Client: A loop proline on my target, a bacterial cupin type-2 domain-containing protein, sits among the rings of several side chains from my 93-residue minibinder.

The target is: MFIFHKETTLEDLGNGVTRRILAHDGKMMAVEVNFEQGAIGPMHNHPHEQLTYVLSGEFEFTIGEEKHVVRAGDTLYKRPNIMHGCVCLKPGTLLDTFTPVREDFLKA

The starting binder is: QRLDRFFKQVEKYIKNPKELRKLLEDYADGKLSDEELVEELASMSEETIKGLREFFKKFFGWPIPEIDVDSMSDEDFAEEFVEYFSNYVKMLQ

This is the structural model for those sequences.
């Protein structure tokens, strides 16, 4: 299966954040999330295991009790139910990969 | 300063945000306990609480759309709001 970026839908989540749901067949899901400078990924948790790869920009991430600045090429691992959030320091894009699929993102 | 983005967004949902802003700033400054903030939020007008539910969905709720704040009692919503706001304040520190 191929997911071509130009055929995906850009969703405006508000407050300087947009999202594209990429691949979500089988047990895995890939999501693109784009942030303006100063935009917030609110602190939250979910049962889904998550990897985040920083495609561009600069972010201050909080994962559990740890806080670090991350940039393009950095990878973050978020175990099930760990609290996490971020502040966008320089405009950029995250690639979020989930298992299982975030079915909650697919519901209208 | 770092709460300015938060209050700029809240103003889109609350007709008279000045009292709410002072309350949330006082909490962020440590002048109120979590329980005191829950009580103050839960006692607000139905119009204000309705606006806060809409704000919550847009600002806090997008990463976890399964949270159904519209079905919560005012007291349960106030507890949920304070949990997310306290974590937001902590993240900004």

Consultant: That is target P42, met by binder F60, W62 and P63. Nearby, the binder's fifth helix lies against target I40 and M43, and its first helix reaches target N15 and G38. All structures and binding effects here are predictions, so experiments might disagree.

Client: Does binding survive F to Y at position 60 plus M to I at position 91?

Consultant: No, it is predicted to weaken sharply. Originally, binder F60 rests on target P42, and binder M91 spans target I40, M43, G85 and C86. This design has no reliable placement, and neither mutation can be singled out.

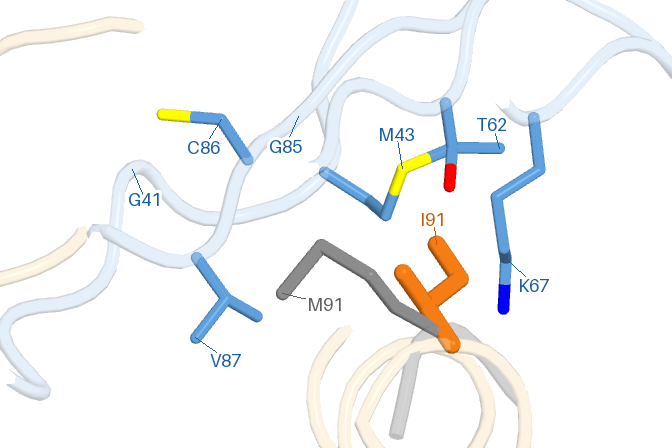
M to I at position 91, overlaid on the earlier pose near target M43, G85 and C86, with the old side chain gray, the new orange and the target blue. Throughout, dashed lines are the polar contacts of just the one model drawn; the description keeps to bonds found in a majority of the models.

Client: I'm worried Y to F at position 84 might wreck binding. Should I be?

Consultant: Yes, predicted binding is far worse. Binder Y84 only grazes target M43 and H44, yet removing its hydroxyl leaves no convincing complex. A polar group may matter here.

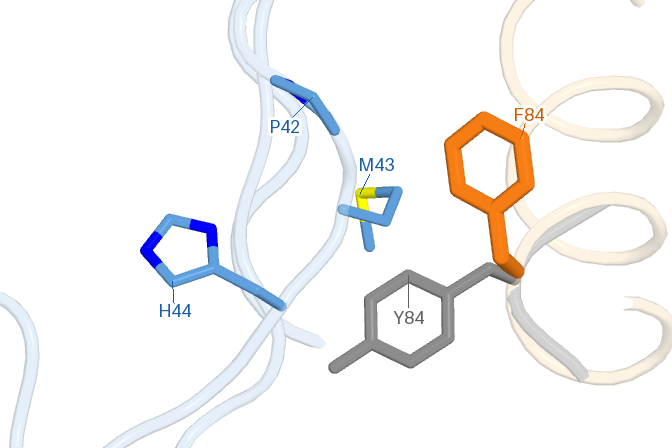
Y to F at position 84, overlaid on the earlier pose beside target P42, M43 and H44.

Client: Does binding rise after K to L at position 90?

Consultant: No, it is expected to fall steeply. Binder K90 just brushes target K67, which hardly explains why the leucine design cannot be placed with confidence. The starting sequence remains the working design.

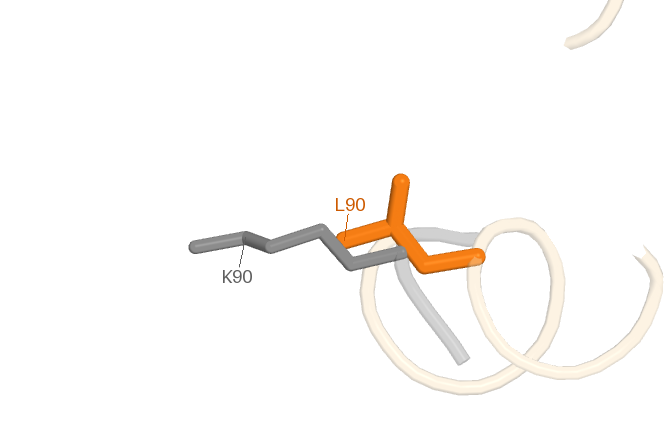
K to L at position 90, with no target residue near enough to show.

Client: Does binding survive I to N at position 64 intact?

Consultant: Yes, and it is predicted to improve. Binder I64 leans on target H44, whereas asparagine hydrogen-bonds to target R102 and the backbone of N45. An amide seems to suit this polar patch better than a hydrocarbon. Binder F60 loosens from target P42, but N64 enters the working design.

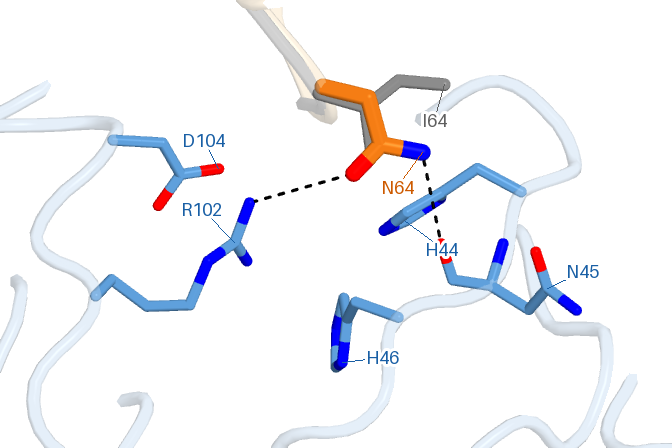
I to N at position 64, among target H44, N45 and R102.

Client: Should I worry about combining S to T at position 33, E to S at position 66 and Y to Q at position 84?

Consultant: No, together they should enhance binding, and all are kept. Binder Q84 turns a glancing contact with target M43 into a hydrogen bond to its backbone. Binder S66 gives up glutamate's salt bridge to target K107 and most contact with D104, while position 33 has no lasting contact either way. The new bond may outweigh the losses, but its share is unknown.

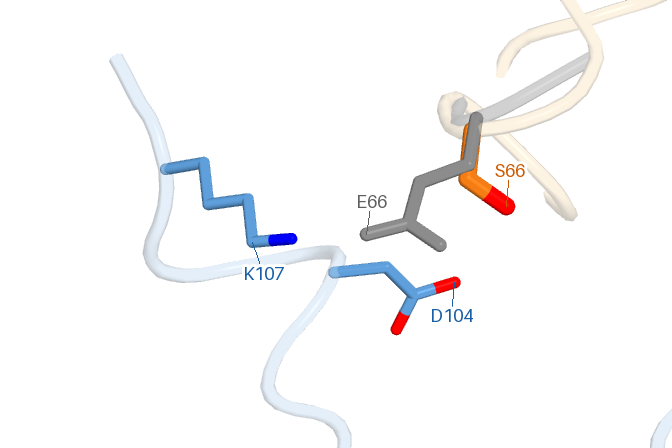
E to S at position 66, near target D104 and K107.

Client: Tell me whether binding rises after N to E at position 87.

Consultant: No, computed binding falls. Both side chains lie against target M43, so the contacts don't explain it. Added charge beside a greasy methionine may be unwelcome.

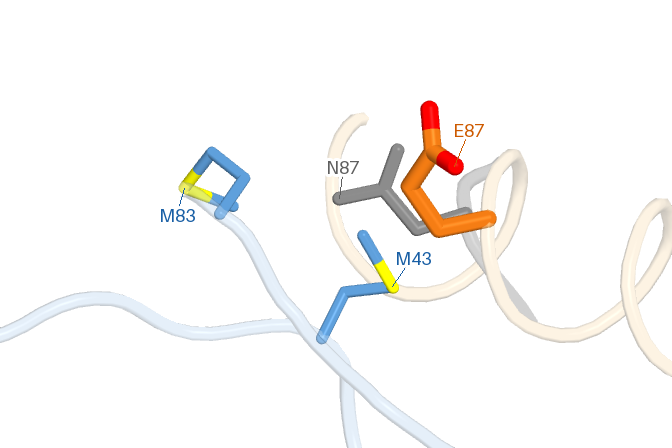
N to E at position 87, beside target M43 and M83.

Client: Does binding withstand R to I at position 5 with S to H at position 66?

Consultant: No, it is predicted to weaken. Binder H66 gains a hydrogen bond to target D104, but binder I5 loses arginine's bond to the backbone of target N15 and scarcely reaches G38. That loss may dominate, though the pairing prevents a firm attribution.

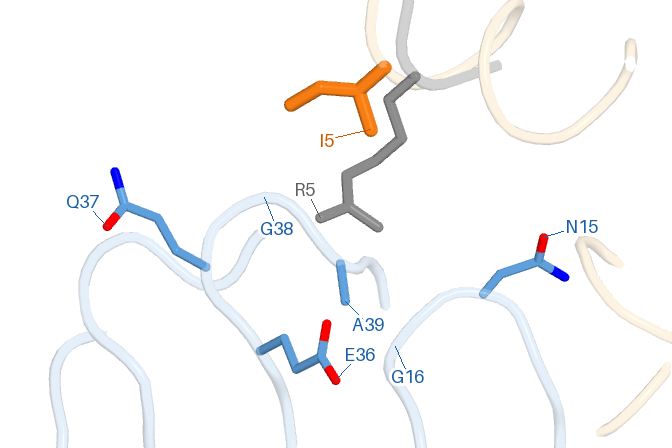
R to I at position 5, near target N15 and G38.

Client: I'm worried about F to Y at position 60 alone. Should I be?

Consultant: Yes, binding is predicted to worsen greatly. Tyrosine actually makes fuller contact with target P42 than phenylalanine now does, so contacts don't account for it. Perhaps the hydroxyl is costly to bury.

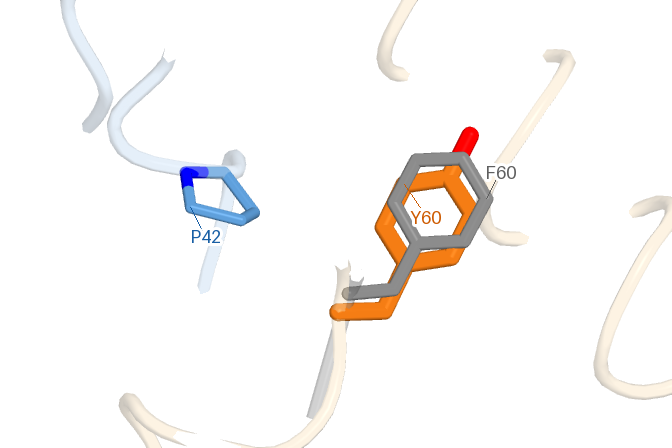
F to Y at position 60, beside target P42.

Client: Determine whether binding rises after K to Y at position 90.

Consultant: No, modelled binding drops sharply. A faint contact with target K67 becomes a hydrogen bond from the binder's backbone, and binder N64 settles against target H44. These gains leave the drop unexplained.

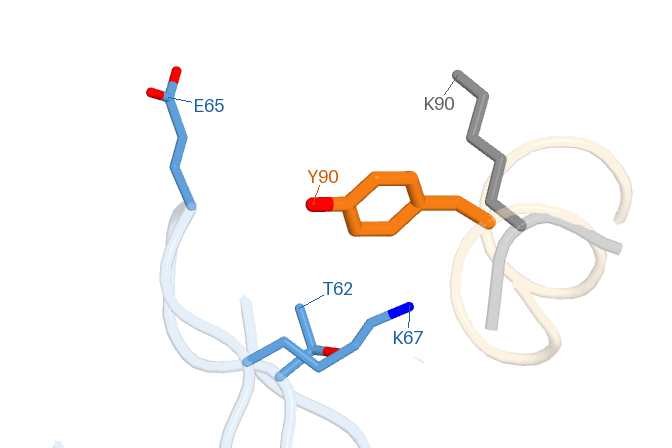
K to Y at position 90, near target T62, E65 and K67.

Client: Does binding survive Y to N at position 88?

Consultant: Yes, and it is expected to improve, so N88 joins the working design. Tyrosine lies on target I40, while asparagine fits against target P42 and M43 and hydrogen-bonds to the M43 backbone. A short polar group seems well matched there. Elsewhere, binder R2 gains a salt bridge to target E60, though binder N64 and Q84 lose their bonds to target R102 and M43, respectively.

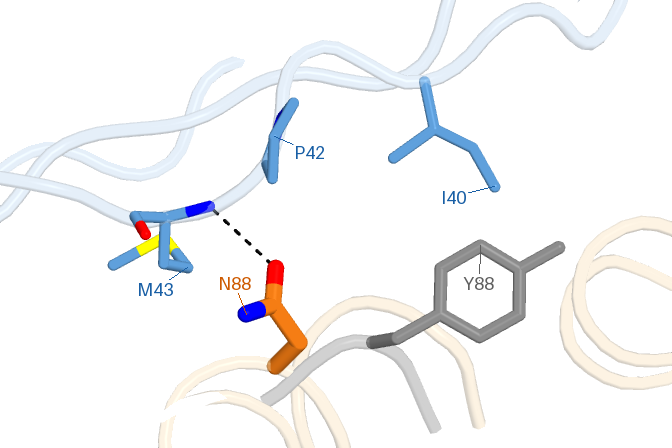
Y to N at position 88, with target I40, P42 and M43.

Client: Should I fear for binding with W to S at position 62?

Consultant: Yes, it is predicted to worsen. Binder W62 covers target L13, V17, G41 and P42, a nonpolar patch that serine is probably too small and polar to fill. Serine holds no stable contact, the binder shifts, and its P63 lets go of target P42 and R102.

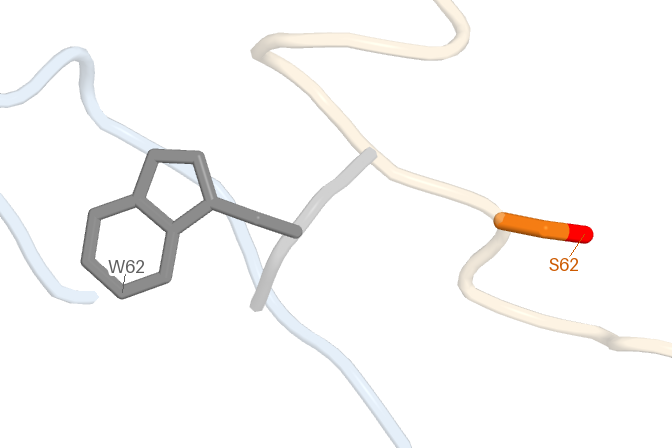
W to S at position 62, with the old binder overlaid on the new pose and no target residue near enough to show.

Client: Does binding rise after L to R at position 92?

Consultant: No, it falls a long way in the prediction. Either residue touches target I40, but arginine brings charge to a hydrophobic contact, a plausible penalty. Binder R2 also loses its salt bridge to target E60.

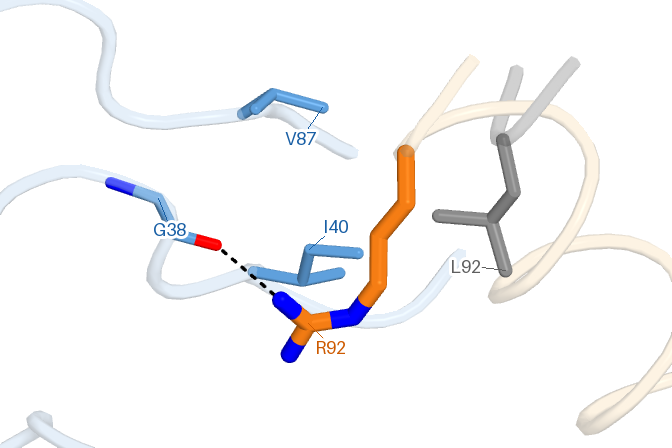
L to R at position 92, near target G38, I40 and V87.

Client: Does binding hold up under W to F at position 62 plus M to I at position 91?

Consultant: No, it is expected to weaken. Binder F62 keeps target L13, V17 and P42 but misses G41. Binder I91 keeps target G85, C86 and V87 but misses M43. Both remain hydrophobic, so reach may be what is lacking, at either position or both.

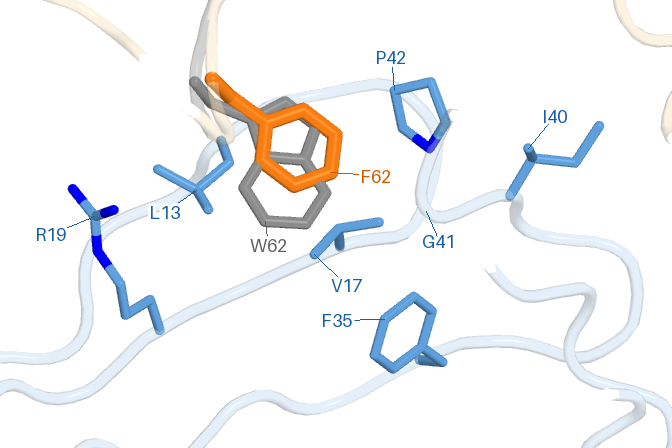
W to F at position 62, with target L13, V17, G41 and P42.

Client: Might Q to L at position 9, F to L at position 59 and L to W at position 92 wreck binding?

Consultant: Yes, predicted binding is much worse. Binder L9 still meets target N15, and binder W92 still meets target I40. Binder L59, however, loses target I40 and only skims N15 and P42. The missing ring is a suspect, though any of these mutations could contribute.

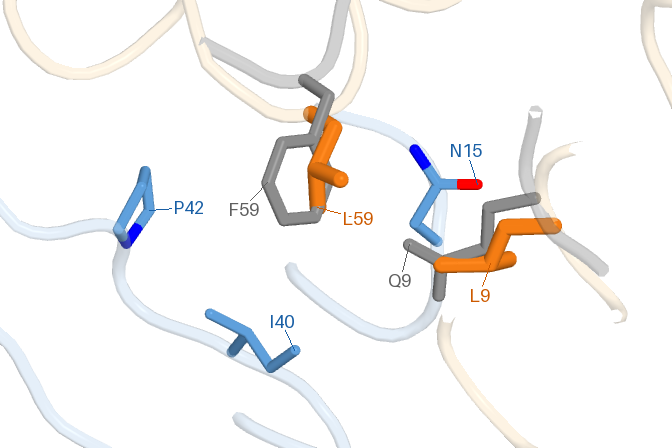
F to L at position 59 and Q to L at position 9, near target N15, I40 and P42.

Client: Determine whether binding rises after K to Y at position 90 in the current working design.

Consultant: No, computed binding falls here too. Tyrosine hydrogen-bonds to target T62 and rests on K67, which lysine hardly reaches. Binder R2 loses target E60 and V87, possibly offsetting those gains.

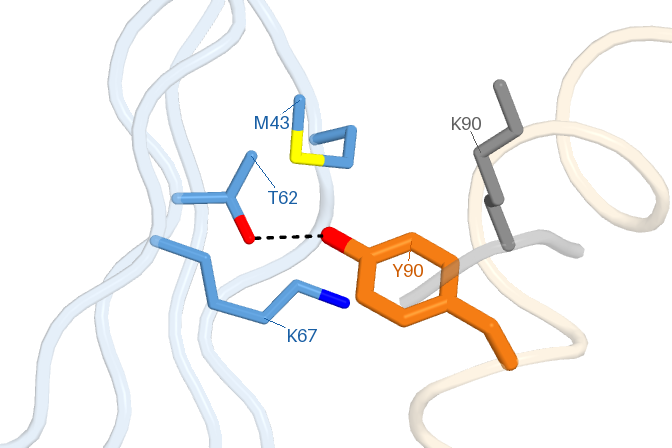
K to Y at position 90, with target M43, T62 and K67.

Client: Does binding survive F to I at position 6 with N to D at position 88?

Consultant: Yes, it is predicted to improve, and both enter the working design. Binder D88 preserves asparagine's contacts with target P42 and M43, while binder I6 newly grazes target I40. Binder N64 and Q84 regain their bonds to target R102 and M43, and binder R5 trades a salt bridge with target E36 for contact with I40. The benefit may be indirect, and neither mutation can claim it alone.

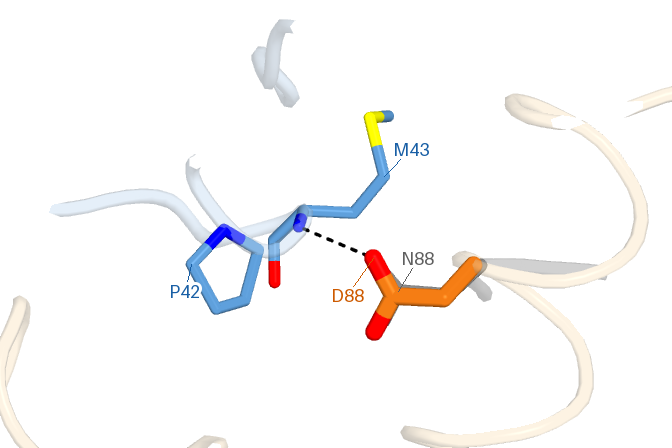
N to D at position 88, beside target P42 and M43.

Client: Should I worry about Q to N at position 9 with E to K at position 80?

Consultant: Yes, binding is predicted to suffer badly, with no trustworthy bound arrangement. Binder Q9 hydrogen-bonds to target N15, which a shorter amide might miss. Binder E80 has no persistent target contact, but reversing its charge could also matter.

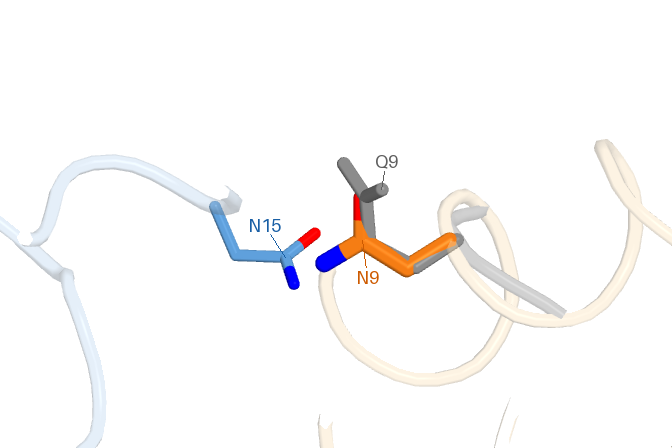
Q to N at position 9, overlaid on the earlier pose beside target N15.

Client: Which design is best overall?

Consultant: The working design carrying I6, T33, N64, S66, Q84 and D88. It has a confidently modelled interface and far better predicted binding than the start.

Its sequence is: QRLDRIFKQVEKYIKNPKELRKLLEDYADGKLTDEELVEELASMSEETIKGLREFFKKFFGWPNPSIDVDSMSDEDFAEEFVEQFSNDVKMLQ

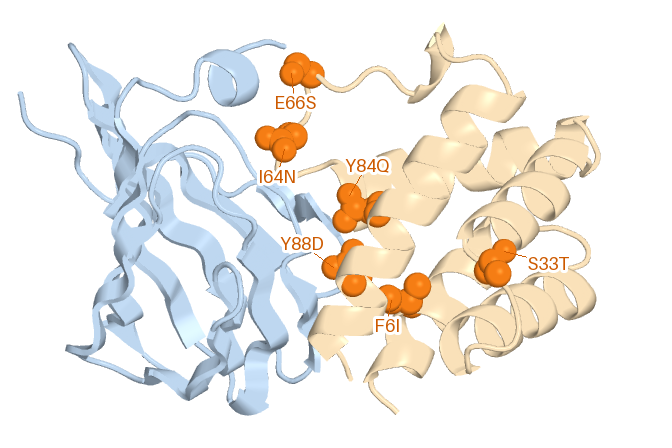
The final complex, with the target pale blue, the binder pale orange and side chains that differ from the start as orange spheres.

Client: So what does this target want from a binder?

Consultant: The predictions favor a hydrophobic core of contacts: binder W62 over target L13, V17, G41 and P42, binder F60 on target P42, binder F59 and L92 on target I40, and binder M91 reaching target M43, G85 and C86.

Around it they favor polar groups that bond to the target's backbone, with binder N64 at target N45 and binder Q84 and D88 at target M43. On the first helix, binder R5 and Q9 hold target N15, and binder R2 pairs with target E60.

They disfavor serine at binder position 62, tyrosine at 60, phenylalanine at 84, glutamate at 87, arginine at 92, and leucine or tyrosine in place of K90, even where the replacement adds contacts.